# Reading an antibody interface on a DUF2190 family protein

The target is a DUF2190 family protein from Alphaproteobacteria, possibly one domain of it: MPIIQGTYGQIRPIGYPGHVPDGEVSNRISRTVEDSDGLVFGRAAFRGTGDHGVTKVPAAGAFMGVAIANVAQQPTQGVVPGGFPADTYPTFSTAALLNEGPIRVIAGSATTDGAAVYVAADGTFTAASAGNTPIPAAFDETVAPGALVRLRVRKI

The starting binder is an antibody Fv, a heavy and a light variable domain, each numbered sequentially from its own first residue: VH: QVQLVESGGGVVQPGRSLRLSCAASGFTISKFFMHWVRQAPGKGLEWVAVMNDAGNFKDYVDSVKGRFTISRDNSKNTLYLQMNRLRAEDTAVYYCARIVNLSSYYYDYSSDSYKDVWGQGTTVTVSS VL: DIQMTQSPSSLSASVGDRVTITCRASQGIDEFLGWYQQKPGKAPKRLIYAASNLESGVPSRFSGSGSGTEFTLTISSVQPEDFVTYYCLQLQEYPLTFGGGTKVEIK

The two are predicted to dock like this:
């Protein structure tokens, strides 16, 4: 009989997309965002066209990491023309990407502990393999679709 | 306007080879997973093969493994299906398709770039 | 491999009838199921993606429901142009697999 999280109590982990859990070893890199609408925290990032550039558009074998949330960032949307939301690295800004270790993201499918991670064309993280881009990661929790889930990026 | 146009079908004898082409316009095939789907006369649809966007993942239905090869030429924006050692049961209309596996959950760019695109098909007949 | 069992293989209906078509997956496929319509001599056309989401331009009389292993396509009031063949397609994993199809015939 498996023991699931609910049998130990009702407290649930609190987090947000792009949240790196405290106390675990991780590795981070910096890259330049190329997308005109920016790179949202907790999105997968792939090799771009410019030197040190990245894009949210999935491509097999081009995964660079997952965008780490910058909780100190302030929104420029509604403050300056062409500004960005608080949860978004602006175009041509330097984004911190997790390329090894745990990070929280939104699940685009049901997940199980150990399931392989794929990125859909719309940027969602999913356990479904068909039509989706594999990344070197595994889901680290069992969750329903739409829930916040921890995944673990493996060293490439 | 996005479009896929298949060509290269015909009548061939068993054991022979045929190469199907699928020319794409209005989008770049190397940015999508591309598929071949076939339909034998009076029968249902059967998925045949896939190639991913990078071109480094391919998969096939078991009945064609080792005989069919999916490939593409990015400079011509064209997908191919090389069909070797053809059998009577390979007789079908062959469709080229862009199939996008969409989710109903957030970060959804619901644009025409995420819609299925199908060609009108090319007929392959394998008979003695 | 995931087998898709589609039922019925054919059905007869009159214009205005409610039509229900079912697909059952041999294992869980979450929401990763599409519904396709195919008119004679034409390529398939996707009506529904992710089990329940209507493609733009598809009439609202079409709806999809289900998740996991059992899925339903419903036509709330069938029209003359709807007397054609329908297929489900699972997109959980390769190989992609279609249901056997359902031919909807005019009574």
């Amino acid at each position: 009989m498996p023991i699931i999280q609910g049998t130990y109590g009702q407290i649930r982990p609190i987090g947000y997309p792009g949240h790196v859990p405290d106390g675990e070893v991780s590795n981070r890199i910096s890259r330049t965002v190329e997308d005109s609408d920016g790179l949202v925290f907790g999105r997968a990032a792939f090799r771009g066209t410019g030197d040190h550039g990245v894009t949210k558009v999935p491509a097999a074998g081009a995964f660079m990491g997952v965008a780490i949330a910058n909780v100190a960032q302030q929104p420029t949307q509604g403050v300056v023309p062409g500004g960005f939301p608080a949860d978004t690295y602006p175009t041509f800004s330097t984004a911190a990407l997790l390329n090894e270790g745990p990070i929280r993201v939104i699940a685009g499918s049901a997940t199980t502990d150990g399931a392989a991670v794929y990125v859909a064309a719309d940027g969602t993280f999913t356990a479904a393999s068909a039509g989706n881009t594999p990344i070197p990661a595994a889901f680290d929790e069992t969750v329903a679709p739409g829930a916040l889930v921890r995944l673990r990026v493996r060293k490439i | 306007q996005v479009q896929l146009v298949e060509s290269g079908g015909g009548v061939v004898q068993p054991g022979r080879s045929l190469r199907l082409s699928c020319a794409a316009s209005g989008f770049t095939i190397s940015k999508f997973f591309m598929h071949w789907v076939r339909q034998a006369p009076g029968k249902g649809l059967e998925w045949v093969a896939v190639m991913n966007d990078a071109g480094n993942f391919k998969d096939y239905v078991d009945s064609v493994k080792g005989r069919f090869t999916i490939s593409r030429d990015n400079s011509k924006n064209t997908l191919y299906l090389q069909m070797n050692r053809l059998r009577a049961e390979d007789t079908a209309v062959y469709y080229c398709a862009r199939i996008v596996n969409l989710s109903s959950y957030y970060y959804d760019y619901s644009s025409d770039s995420y819609k299925d695109v199908w060609g009108q098909g090319t007929t392959v007949t394998v008979s003695s | 491999d995931i087998q898709m069992t589609q039922s019925p293989s054919s059905l007869s209906a009159s214009v205005g009838d409610r039509v229900t078509i079912t697909c059952r997956a041999s294992q869980g496929i979450d929401e990763f199921l599409g519904w396709y319509q195919q008119k004679p001599g034409k390529a398939p056309k996707r009506l529904i993606y992710a089990a329940s989401n209507l493609e733009s331009g598809v009439p609202s009389r079409f709806s999809g429901s289900g998740s996991g292993t059992e899925f339903t396509l419903t036509i709330s009031s069938v029209q003359p142009e709807d007397f054609v063949t329908y297929y489900c397609l699972q997109l959980q994993e390769y190989p992609l697999t279609f249901g056997g199809g359902t031919k909807v015939e005019i009574k």

Where on the target are we looking? The site joins strand residues Arg43, Ile106, Ala107, Ala120, Thr124, Thr126 and Gly146 to loop residues Pro58 to Ala60, Gly108 to Ala110, Ala121, Asp122, Ala127 to Thr133, and Pro145. Most are small, so much of the backbone may be within reach. Arg43 and Asp122 carry the only charged side chains.

Structures and rankings here are all computed predictions; no experiment has tested them. The starting design has no reliably predicted pose, so its contacts cannot be read. Each candidate is compared with the parent, the best-ranked design so far.

## Light Leu91→Ile

Light Leu91 sits in CDR-L3. What happens if it becomes isoleucine, equally greasy but branched differently? The candidate ranks worse, and Leu91 stays. Neither version has a dependable pose, so contacts cannot explain the result. Perhaps the side chain's shape matters here as well as its oiliness.

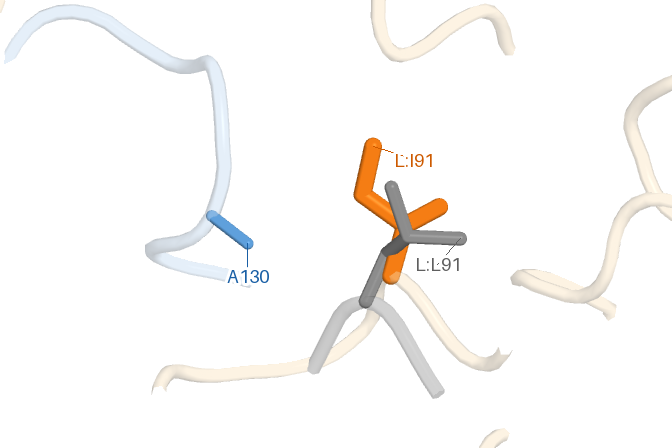
Light Leu91→Ile, with the old side chain in gray, the new one in orange and target residue Ala130 in blue. In every panel, a dashed line is a polar contact in that particular model; the discussion ignores those that don't recur across predictions.

## Light Tyr94→Phe

Further along CDR-L3, can light Tyr94 give up its hydroxyl and keep its ring? It ranks worse as phenylalanine, so the parent keeps Tyr94. Again, neither pose is firm enough to show contacts. The hydroxyl is all that the edit removes, so its polarity is probably useful.

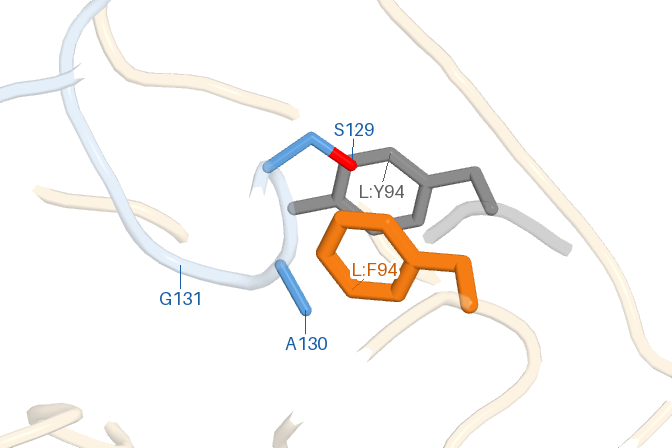
Light Tyr94→Phe, shown with target residues Ser129, Ala130 and Gly131.

## Light Leu91→Arg

Back at light Leu91, would a long, positively charged side chain do better? No: arginine ranks worse, and the leucine is retained. With no trustworthy pose before or after, we can only infer that a charge suits this position poorly.

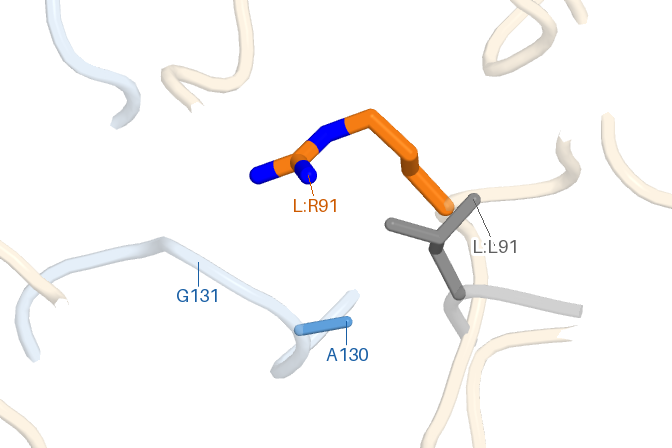
Light Leu91→Arg, shown with target residues Ala130 and Gly131.

## Heavy Asn56→Phe

Heavy Asn56 lies in CDR-H2. Should its small polar amide give way to a large aromatic ring? The candidate ranks worse, so Asn56 remains. The predicted poses are too uncertain to reveal what either residue touches, but the loss of polarity or the added bulk could be to blame.

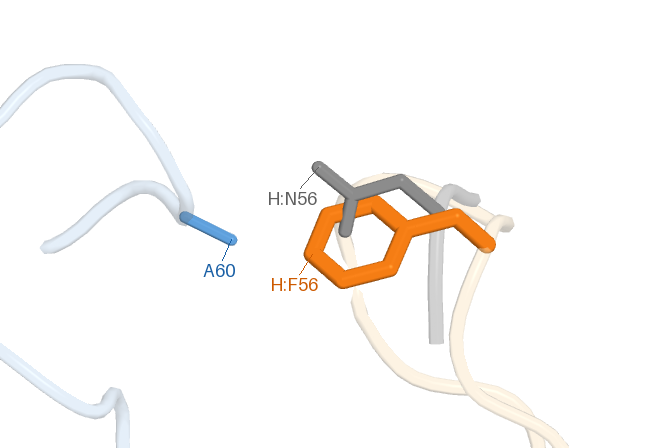
Heavy Asn56→Phe, shown with target residue Ala60.

## Light Leu91→Glu

If a positive charge does not help at light Leu91, might a negative one? Glutamate also ranks worse, and the parent is unchanged. There are still no readable contacts, but isoleucine, arginine and glutamate have now all fallen short of leucine. An uncharged side chain of leucine's particular shape seems to fit best.

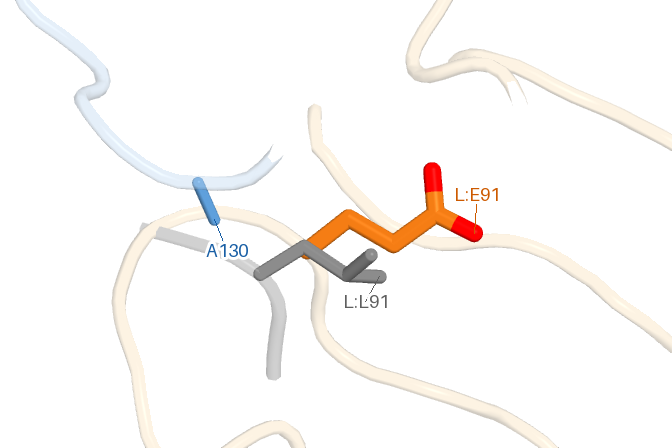
Light Leu91→Glu, shown with target residue Ala130.

## Light Leu96→Phe

Light Leu96 is near the end of CDR-L3. Is there room for a bulkier, aromatic neighbor to the rest of the loop? The prediction says not: the candidate ranks worse, and Leu96 stays. Without a settled pose we cannot see a clash, though the extra size is a reasonable suspect.

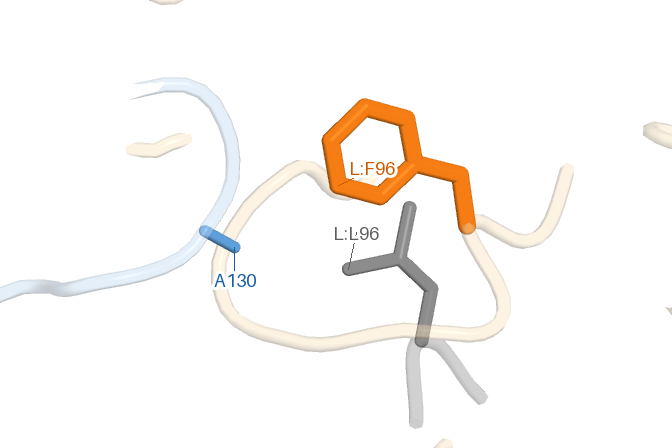
Light Leu96→Phe, shown with target residue Ala130.

## Heavy Phe33→Asn

Heavy Phe33 belongs to CDR-H1. Can a small polar amide replace its aromatic ring? Asparagine ranks worse, so the phenylalanine is kept. The contacts remain unreadable on both sides of the edit; losing a broad, greasy surface is the likeliest cost.

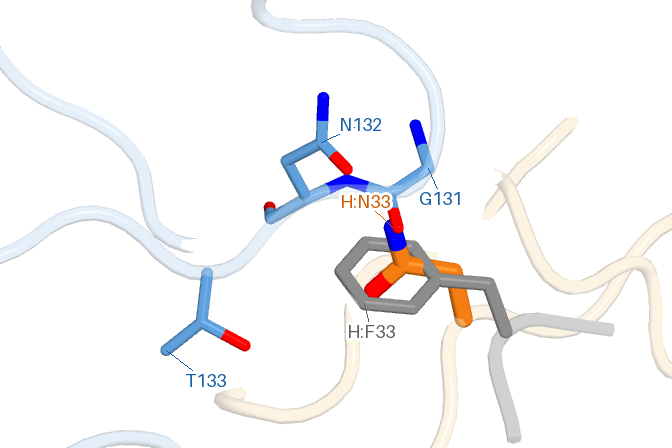
Heavy Phe33→Asn, shown with target residues Gly131, Asn132 and Thr133.

## Heavy Ser113→Glu

Heavy Ser113 is in the long CDR-H3. What does a larger, negatively charged side chain do there? This candidate ranks better and becomes the new parent. Yet Glu113 itself holds no lasting contact with the target, and the starting pose offers nothing to compare. The contacts therefore do not explain the gain; an indirect effect on the loop is possible.

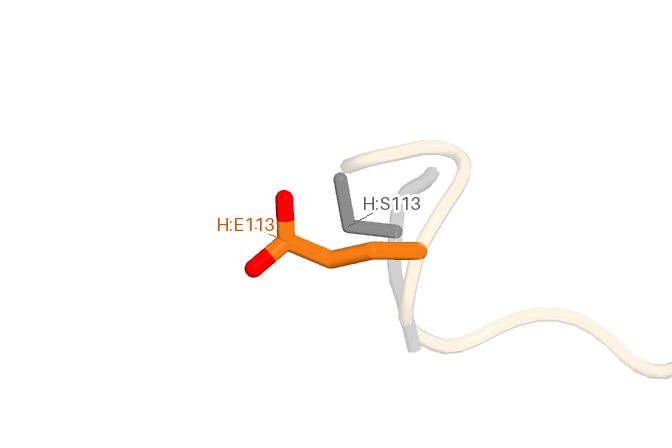
Heavy Ser113→Glu, with no target residue close enough to be drawn.

## Heavy Tyr109→Asn

With Glu113 in place, the parent's contacts can be read. Does heavy Tyr109, also in CDR-H3, need its aromatic ring? The candidate ranks level with the parent, so the edit is not carried forward. In the parent, Tyr109 lies against target Asp122 and hydrogen-bonds to it; Asn109 keeps no steady contact. Heavy Ala54 also loses its contact with Ala60, and heavy Ser103 its hydrogen bond to Asp122. Such losses with no change in rank suggest that these contacts contribute little to the prediction.

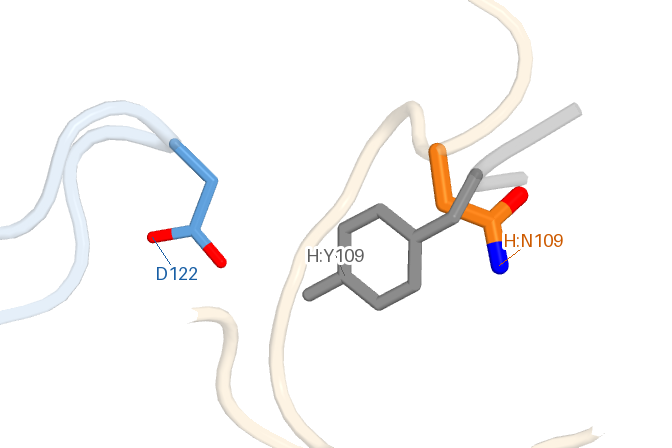
Heavy Tyr109→Asn, shown with target residue Asp122.

## Heavy Phe33→Tyr

Asparagine removed the ring at heavy Phe33. What if the ring stays and only a hydroxyl is added? The candidate ranks far worse, and Phe33 stays. In the parent, its ring rests against target Gly131 and Asn132; with tyrosine, the reliable pose is gone. The added polar group may be poorly accommodated, so this spot appears to favor a plain aromatic ring.

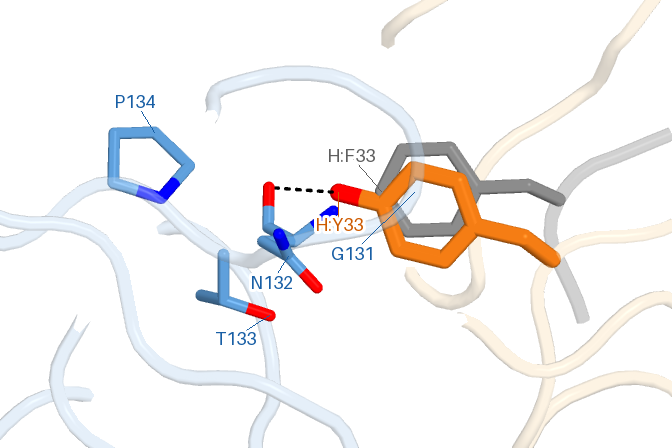
Heavy Phe33→Tyr, shown with target residues Gly131, Asn132, Thr133 and Pro134.

## Heavy Tyr105→Asp

Can heavy Tyr105, in CDR-H3, be exchanged for a short, negatively charged residue? It ranks far worse as aspartate, and the tyrosine is kept. Tyr105 spreads over target Gly108, Pro145 and Gly146 in the parent, whereas the aspartate version has no dependable pose. Aspartate has no ring to cover that small, mostly nonpolar patch, and it brings a charge as well.

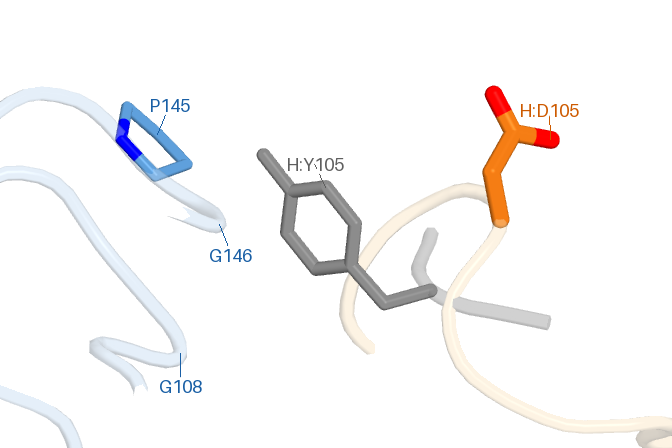
Heavy Tyr105→Asp, shown with target residues Gly108, Pro145 and Gly146.

## Light Tyr94→Val

Phenylalanine kept the ring at light Tyr94. What if both ring and hydroxyl go? Valine ranks far worse, and Tyr94 remains. In the parent, the tyrosine lies against target Ala130, and its side chain hydrogen-bonds to the backbone of Gly131; the valine version yields no firm pose. Valine can neither make that bond nor offer an aromatic surface, which fits the poor ranking.

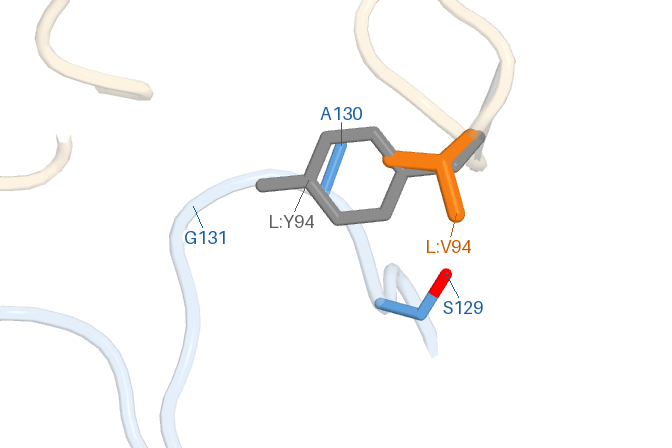
Light Tyr94→Val, the variant laid onto the earlier design's pose, with target residues Ser129, Ala130 and Gly131.

## Heavy Ser103→Gly

Heavy Ser103 hydrogen-bonds to target Asp122 in the parent. Can CDR-H3 do without this side chain altogether? It can: the candidate ranks better and becomes the parent. Gly103 only grazes Gly108 and Ser109, but its neighbors gain. Heavy Leu102 now rests against Asp122, heavy Ser104 pairs backbone to backbone with Gly108, and heavy Tyr105 reaches Ile106. There are losses too: heavy Ala54 leaves Ala60, and light Asp30 gives up Ser109 and its bond to the Ala110 backbone. Glycine's flexibility may let the loop settle more favorably.

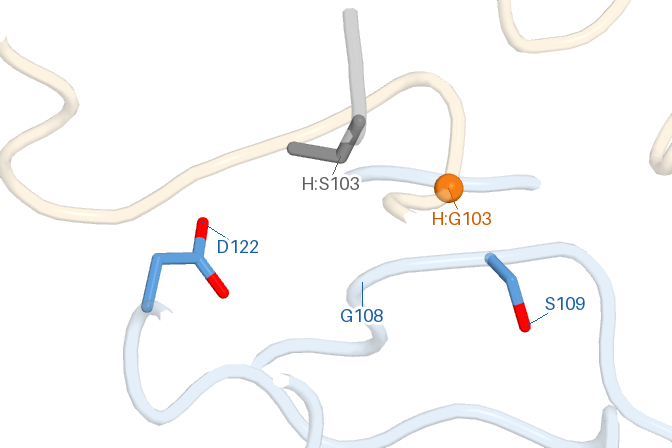
Heavy Ser103→Gly, shown with target residues Gly108, Ser109 and Asp122.

## Heavy Asp53→Asn

Heavy Asp53, in CDR-H2, makes only slight contact with target Pro58, Ala59, Ala60 and Thr133. Does trading its negative charge for a neutral amide matter? The candidate ranks better, and the edit is kept. The Asn53 side chain now hydrogen-bonds to the backbone of Pro58, and nearby heavy Asn56 gains a bond to the backbone of Ala60. A neutral amide probably suits this exposed backbone better than a charge.

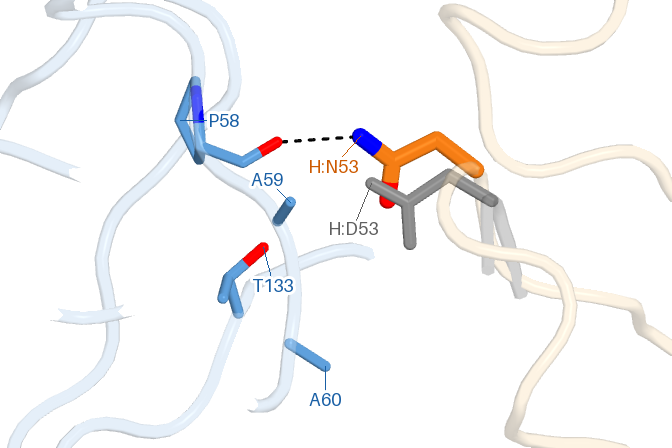
Heavy Asp53→Asn, shown with target residues Pro58, Ala59, Ala60 and Thr133.

## The best design

The top-ranked design carries heavy Ser113→Glu + Ser103→Gly + Asp53→Asn. It ranks far better than the start, and its interface is predicted with confidence: VH: QVQLVESGGGVVQPGRSLRLSCAASGFTISKFFMHWVRQAPGKGLEWVAVMNNAGNFKDYVDSVKGRFTISRDNSKNTLYLQMNRLRAEDTAVYYCARIVNLGSYYYDYSSDEYKDVWGQGTTVTVSS VL: DIQMTQSPSSLSASVGDRVTITCRASQGIDEFLGWYQQKPGKAPKRLIYAASNLESGVPSRFSGSGSGTEFTLTISSVQPEDFVTYYCLQLQEYPLTFGGGTKVEIK

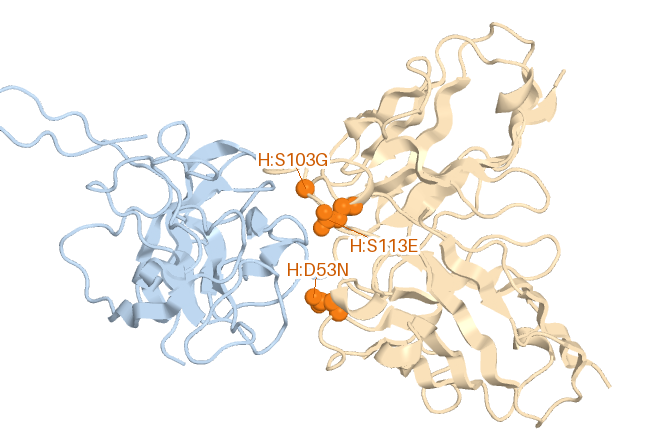
The whole final complex, with the target in pale blue, the binder in pale orange and the side chains that differ from the start as orange spheres.

## What this target wants from a binder

The predictions favor aromatic side chains over the small residues of this site, each with its own requirement. Heavy position 33 wants phenylalanine, without a hydroxyl. Light position 94 wants tyrosine, with both ring and hydroxyl. Heavy position 105 should keep its tyrosine rather than take aspartate, the only alternative tried.

In CDR-H2, the predictions favor asparagine at heavy 53 and 56, where neutral amides reach the target's backbone. Avoid aspartate at 53 and phenylalanine at 56. In CDR-H3, glycine at 103 is preferred to serine, even at the cost of a hydrogen bond. Glutamate at 113 also helps, for reasons the contacts do not show, while 109 tolerates asparagine.

Leucine is best left alone at light 91, where a reshaped or charged side chain ranks worse, and at light 96, where phenylalanine does. Other contacts, such as heavy Tyr107 with Arg43 and Thr124, or the backbone of light Gln92 with Ser129 and Ala130, look important in the model, but no edit has tested them.